# Designing a nanobody against a Rap1a immunity protein domain

The target is a Rap1a immunity protein domain-containing protein from Mesorhizobium.

Target sequence: MKSFLISLLISTSFATGVHADTDMGRIKFTVAMLADVPILGDTCSVPAEKKAAASAMLYGIIEVHPDFAYIIDEVQAERLARPLTQKQETTYCPVLIRFLDSVLH

Starting nanobody, numbered sequentially along the chain: QVQLQESGGGLVQAGGSLRLSCAASGSNVRLNVMGWYRQAPGKLRELVAAITRSGRIFYADSVKGRFTISRDNAKNTVYLQMNSLKAEDTAVYYCNAFSISETGYPFYWGQGTQVTVSS

The predicted pose of the binder on its target:
Amino acid sequence: MKSFLISLLISTSFATGVHADTDMGRIKFTVAMLADVPILGDTCSVPAEKKAAASAMLYGIIEVHPDFAYIIDEVQAERLARPLTQKQETTYCPVLIRFLDSVLH
Amino acid sequence: QVQLQESGGGLVQAGGSLRLSCAASGSNVRLNVMGWYRQAPGKLRELVAAITRSGRIFYADSVKGRFTISRDNAKNTVYLQMNSLKAEDTAVYYCNAFSISETGYPFYWGQGTQVTVSS
Repeated sequence: MKSFLISLLISTSFATGVHADTDMGRIKFTVAMLADVPILGDTCSVPAEKKAAASAMLYGIIEVHPDFAYIIDEVQAERLARPLTQKQETTYCPVLIRFLDSVLH
Repeated sequence: QVQLQESGGGLVQAGGSLRLSCAASGSNVRLNVMGWYRQAPGKLRELVAAITRSGRIFYADSVKGRFTISRDNAKNTVYLQMNSLKAEDTAVYYCNAFSISETGYPFYWGQGTQVTVSS
């Protein structure tokens, strides 16, 4: 179960072609994680104010890097095609919440 | 490097209005998103409103329809028009801005301005 959920997270990162350890890769990974918020924010009980802040950051980044908009499409298409199970949500939602806490300060 | 200076806070009766301003000065850094956060005693700091350079706007649900954010890119200044104020709007309001660079998203904060709404 944990290996499958970790594989989904890794797959999402590799599907966007990002490596979190590079400066540009970190920005692309940030776009990928923020793109989950419209899909999974309510599921993960993200407060409405944090959803708004995440959207402001996402579209602020896309204004500077419009060529990263494809990452939004790929992440959201993947979530539509392969929605998380309840077990996967239990593991992923804390990761999303911790990520939002780290980037929105 | 970048300094944010808030103004316009104060005491106001419920139902009243205030206009906050925040001017950015210092380094020639492009401020991609500017906005306002607030913090009431004993509560976490929360977003109120944000605006991008192109004018895309984001509001917290609790202020939609009552507050209006705007910015003047030439002056590096962001404004918050607060109408129909309620006691629950009482908080310290912080100006916030961030830049987007190849190395990250540096955030800048003002010192805060008190808004107190009396009944």

All structures and binding outcomes here are computed, not measured.

## Trial 1: N32M and S101L

The binder's N32, in CDR1, grazes target V64, and its S101, in CDR3, grazes target I27. Swapping in N32M and S101L appears to impair predicted binding severely. The variant has no reliable placement on the target. These peripheral sites may lack room for larger hydrophobic side chains.

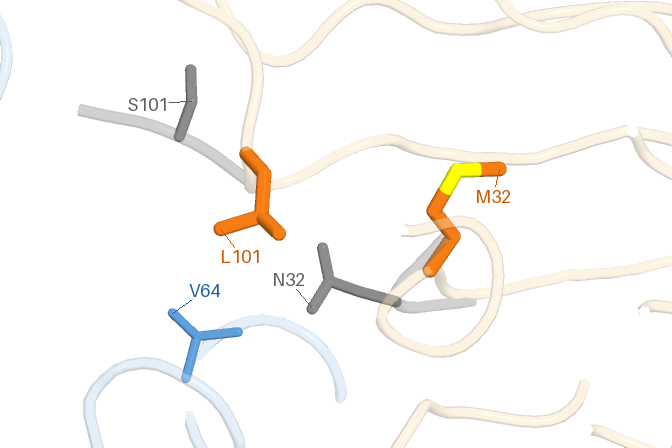
S101L and N32M overlaid on the earlier pose near target V64, with old side chains gray, new ones orange and target residues blue. Here and below, any dashes link polar atoms that lie close in one sampled model; the description keeps to bonds found in a majority of the models.

## Trial 2: S54T and I100P

S54, in the binder's CDR2, hydrogen-bonds to target E63, partly through backbone, while I100 in CDR3 rests against target G60, I61 and V64. I'd call S54T with I100P a heavy loser for predicted binding. No trustworthy complex emerges. Proline may distort CDR3, or threonine's extra methyl may disturb the hydrogen bonding.

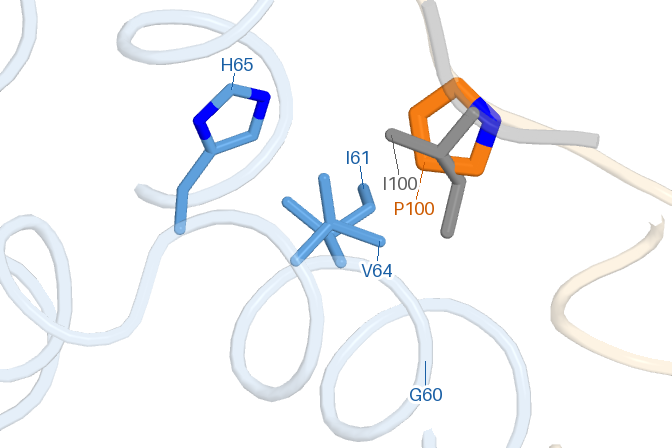
I100P beside target G60, I61, V64 and H65.

## Trial 3: F58Y and Y105M

The binder's F58, in CDR2, lies against target S55, A56 and Y59. Its Y105, in CDR3, touches target I27, T30 and M57 and hydrogen-bonds to T30 and the R26 backbone. Once F58Y and Y105M are made, the binder is predicted to grip more loosely than the working design. Its pose is uncertain. An added hydroxyl may fit poorly at 58, though the flexible methionine could also be responsible.

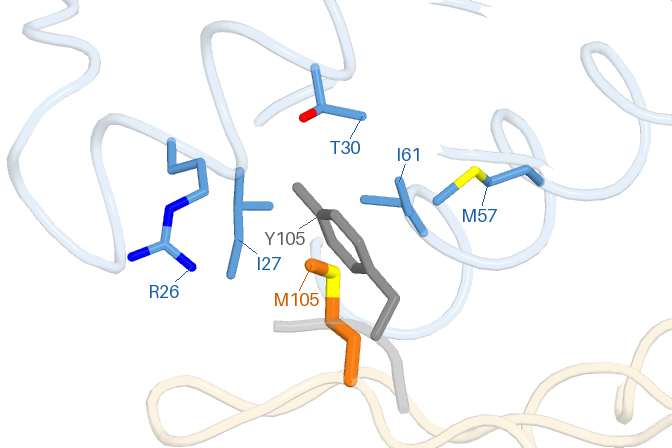
Y105M overlaid on the earlier pose, with target R26, I27, T30, M57 and I61.

## Trial 4: I100V and E102R

In the binder's CDR3, I100 meets target G60, I61 and V64, and E102 touches target M24. Should I100V and E102R be adopted, the target is expected to be held more tightly. Both enter the working design.

V100 keeps target I61 and V64, R102 forms a salt bridge with target D23, and binder Y105 now reaches target I61. Replacing a negative charge with a positive one near an aspartate plausibly helps, although the smaller valine may contribute too.

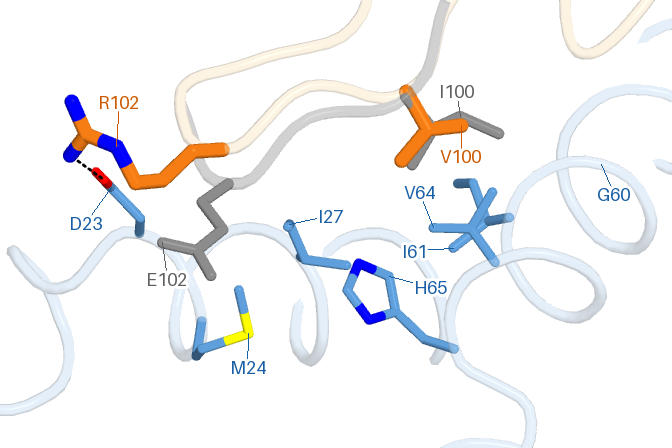
I100V and E102R among target D23, M24, I27, G60, I61 and V64.

## Trial 5: T52N and F98I

The binder's T52, in CDR2, sits against target E63 and hydrogen-bonds to it, while F98 in CDR3 leans on target M57. Given T52N and F98I, the model expects greatly diminished binding. It finds no convincing arrangement. Asparagine may misplace the hydrogen bond, or isoleucine, which branches next to the backbone, may fit M57 badly.

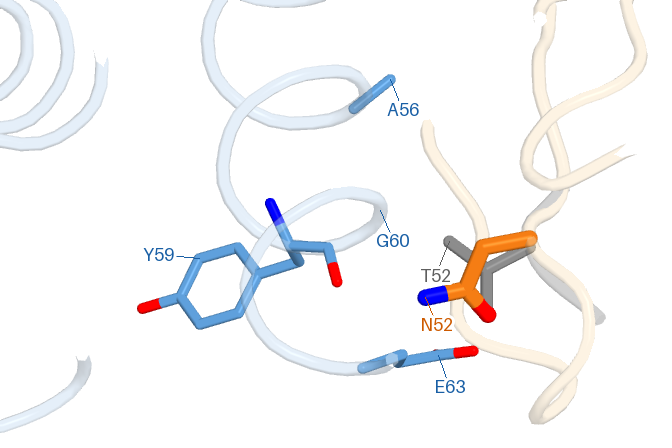
T52N overlaid on the earlier pose, with target A56, Y59, G60 and E63.

## Trial 6: V100K and Y105L

Binder V100 contacts target I61 and V64. Binder Y105 touches target T30, M57 and I61, with a hydrogen bond to T30. V100K with Y105L appears to weaken predicted binding sharply. The pose becomes unreliable. Pressing a charged lysine against hydrophobic residues is probably costly, but this pair alone cannot assign blame.

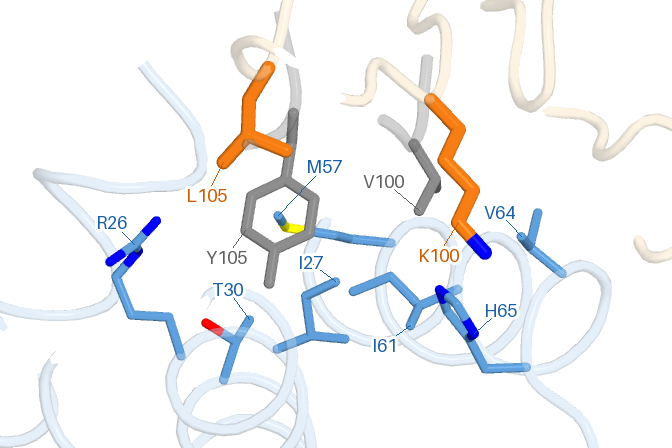
Y105L and V100K overlaid on the earlier pose, with target T30, M57, I61 and V64.

## Trial 7: F98R and F107Y

In the binder's CDR3, F98 touches target M57, and F107 touches the target's terminal H105. I'd call F98R with F107Y a major loss for predicted binding. The model cannot settle on a complex. Arginine may bring an unpaired charge against methionine, and tyrosine may be too long for position 107.

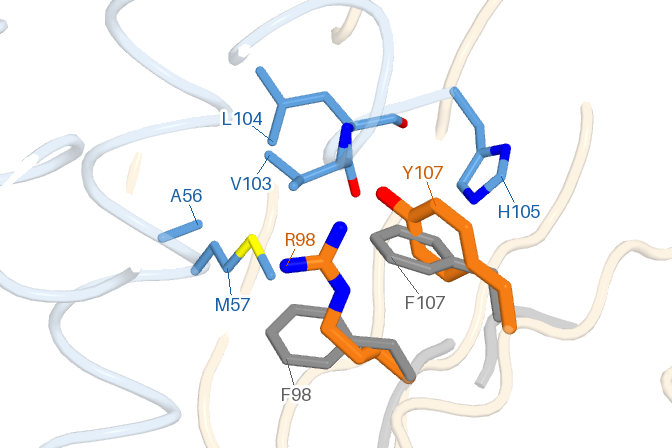
F98R and F107Y overlaid on the earlier pose, with target M57, V103, L104 and H105.

## Trial 8: F58L, V100M and T103S

Binder F58 covers target S55, A56 and Y59, V100 meets target I61 and V64, and T103 in CDR3 brushes target D23. Once F58L, V100M and T103S are made, the predicted grip is far looser than the working design's. No dependable pose remains. Losing the flat ring at 58 or lengthening residue 100 could each spoil the fit.

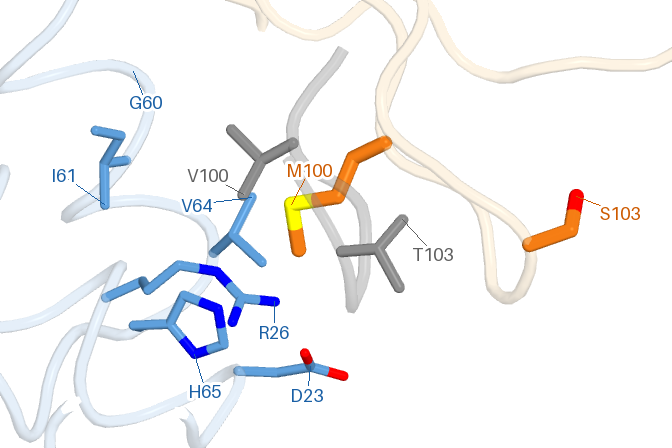
V100M and T103S overlaid on the earlier pose, with target D23, R26, I61 and V64.

## Trial 9: F58W and F107Y

Binder F58 rests on target S55, A56 and Y59, and binder F107 on target H105. Should F58W and F107Y be adopted, the target is expected to be held much more weakly. The binder's position is unresolved. Both swaps enlarge an aromatic side chain, so crowding is a possible cause.

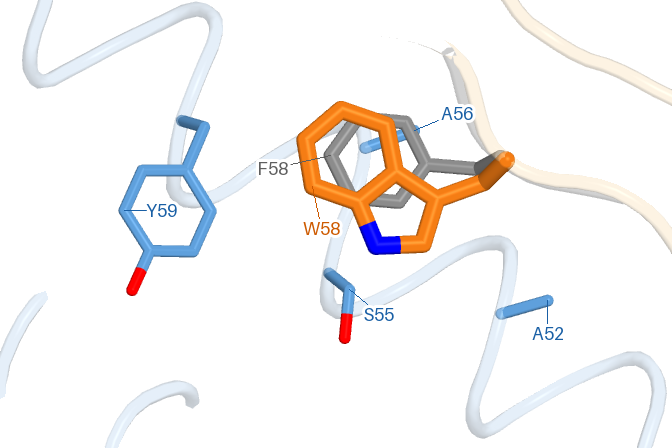
F58W overlaid on the earlier pose, with target A52, S55, A56 and Y59.

## Trial 10: Y105L

The binder's Y105 hydrogen-bonds to target T30 and also contacts M57 and I61. Given Y105L alone, the model expects improved binding, and the working design takes it up.

L105 retains target I61, and binder F107 gains target M57. The hydrogen bond is evidently dispensable, and a compact leucine may let CDR3 settle better onto this hydrophobic patch. The result also points to V100K as the harmful swap in trial 6.

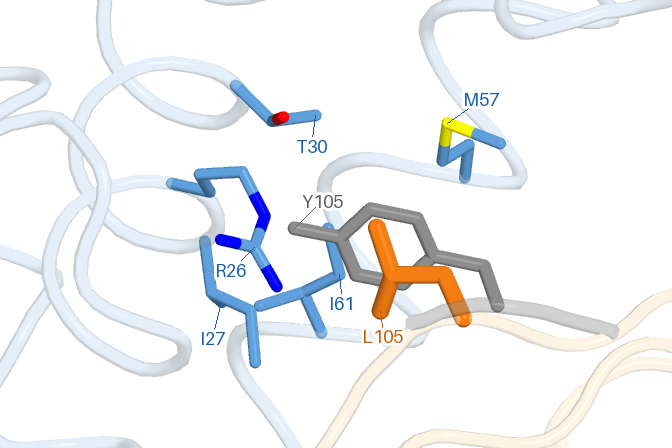
Y105L beside target R26, I27, T30, M57 and I61.

## Trial 11: T52V and T103V

Binder T52 hydrogen-bonds to target E63, and binder T103 now lies against target D23. T52V with T103V appears to impair predicted binding.

V52 touches target G60 and E63 but makes no hydrogen bond, while V103 only skims target D23 and R26. Valine keeps threonine's shape without its hydroxyl, which suggests that polarity matters beside at least one of these acidic residues.

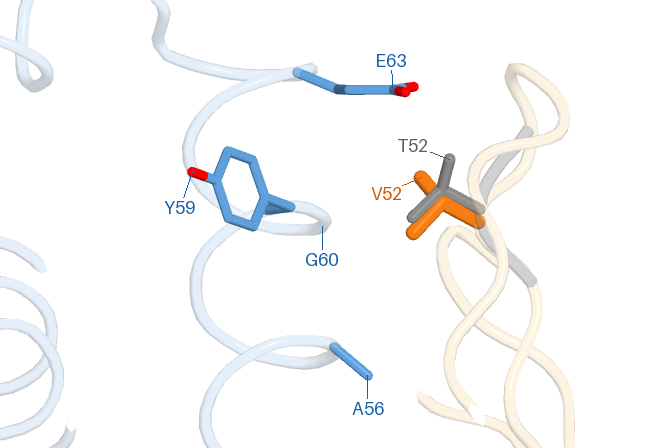
T52V beside target A56, Y59, G60 and E63.

## Trial 12: R53T, F98L and S101T

Binder R53, in CDR2, has only slight contact with target E63, as S101 does with target I27. Binder F98 leans on target M57. I'd call R53T, F98L and S101T together a winner for predicted binding, and all join the working design.

Both threonines stay peripheral, L98 keeps target M57, and binder F107 gains target L104. Leucine may leave more room for neighboring side chains, but the contacts do not single out a cause.

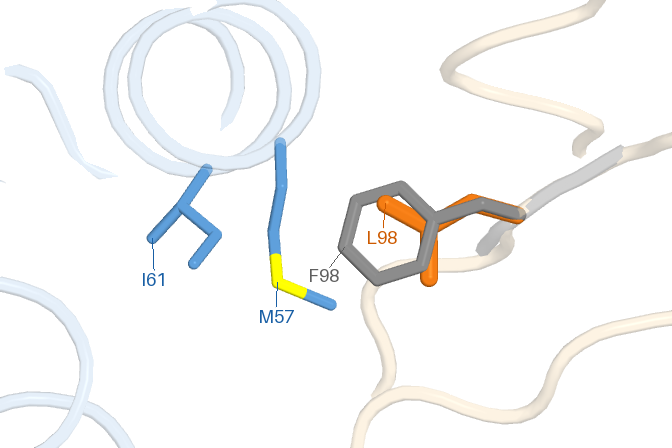
F98L beside target M57 and I61.

## Trial 13: N32D and F107H

Binder N32 grazes target G60 and V64, and binder F107 contacts target M57 and L104. Once N32D and F107H are made, the binder is predicted to grip more tightly than the working design, which adopts both.

H107 touches target M57 and H105 and hydrogen-bonds to the backbone of target V103. In CDR1, D32 and R30 both now rest against target V64. Histidine offers a small ring with hydrogen-bonding nitrogens, which may suit this helix end, though the gain belongs to the pair.

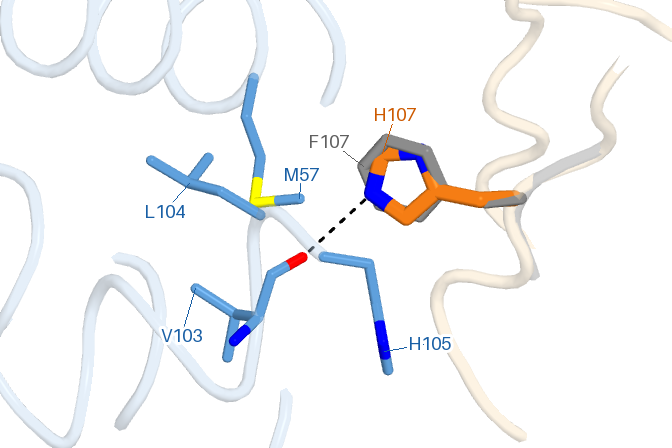
F107H beside target M57, V103, L104 and H105.

## Trial 14: T52S, L98V and V100F

Binder T52 hydrogen-bonds to target E63, L98 meets target M57, and V100 meets target I61 and V64. Should T52S, L98V and V100F be adopted, the target is expected to be held far more weakly. No credible pose results. Phenylalanine may overfill position 100, valine may fall short of M57, and serine gives up threonine's methyl.

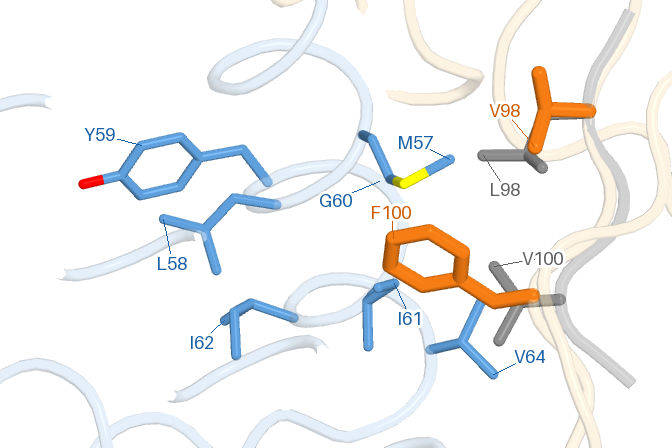
V100F and L98V overlaid on the earlier pose, with target M57, G60, I61 and V64.

## Trial 15: V33F and S54R

Binder V33, in CDR1, sits against target A56, and binder S54 hydrogen-bonds to target E63. Given V33F and S54R, the model expects drastically diminished binding. It cannot place the binder with confidence. Although arginine could in principle pair with E63, both replacements are probably too bulky so close to the helix.

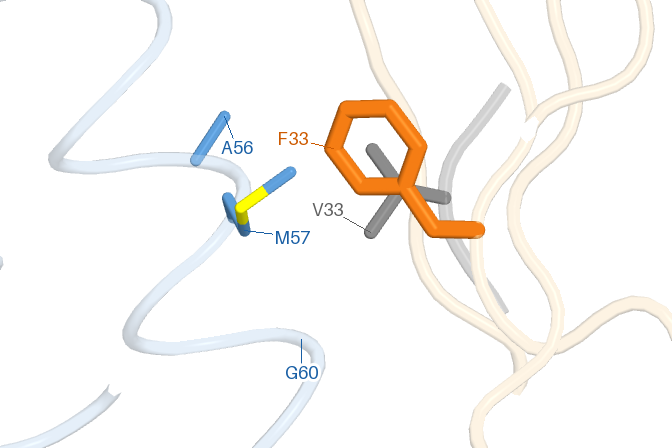
V33F beside target A56, M57 and G60.

## Trial 16: F58Q

The binder's F58 still lies across target S55, A56 and Y59. F58Q appears to damage predicted binding badly, leaving no reliable complex. As the only swap, it shows that this position matters. A flexible, polar glutamine presumably cannot replace the ring's flat, nonpolar surface.

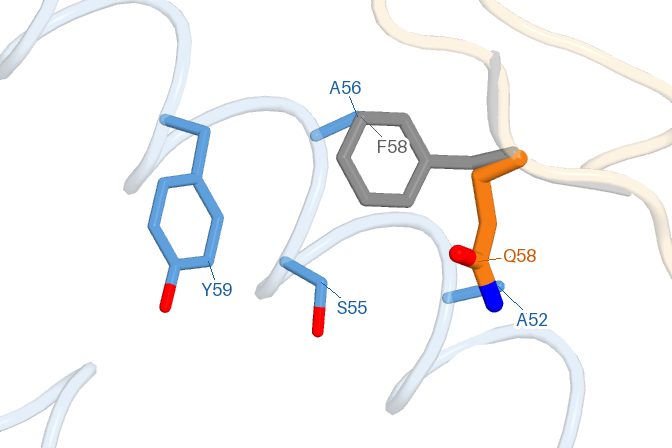
F58Q overlaid on the earlier pose, with target A52, S55, A56 and Y59.

## What the target asks of a binder

The best design comes from trial 13 and carries N32D, R53T, F98L, I100V, S101T, E102R, Y105L and F107H. Its interface is modelled confidently, and its predicted binding is far better than the starting nanobody's.

Final sequence: QVQLQESGGGLVQAGGSLRLSCAASGSNVRLDVMGWYRQAPGKLRELVAAITTSGRIFYADSVKGRFTISRDNAKNTVYLQMNSLKAEDTAVYYCNALSVTRTGLPHYWGQGTQVTVSS

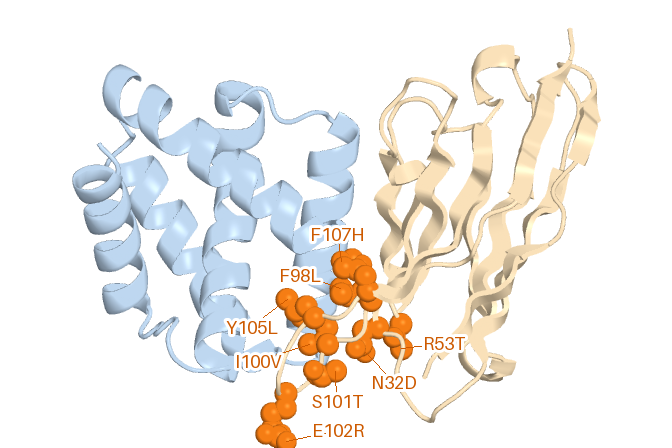
The final complex, with the target pale blue, the binder pale orange and the changed side chains as orange spheres.

The interface centers on the target's helical face from A52 to V64. The predictions favor covering its M57, I61 and V64 with modest hydrophobic side chains: leucine at binder positions 98 and 105, and valine at 100. They favor keeping phenylalanine at binder 58, against target S55, A56 and Y59, since every variant replacing it fares worse. Binder V33 and framework L47 cover the alanines along this face.

The polar contacts appear to need short side chains, with binder T52 and S54 at target E63 and binder H107 at the backbone of target V103. Binder R102 arrives with a predicted gain, but its salt bridge to target D23 is absent from the final model, where binder T103 makes the contact. A possible repulsion between binder E46 and target E49 remains untested.

The predictions disfavor charge at binder 98 or 100, proline or extra bulk at 100, isoleucine or valine at 98, tyrosine at 107, and larger residues at 33 and 54. Most of these warnings come from combined swaps, so they are less certain than the case for keeping binder F58.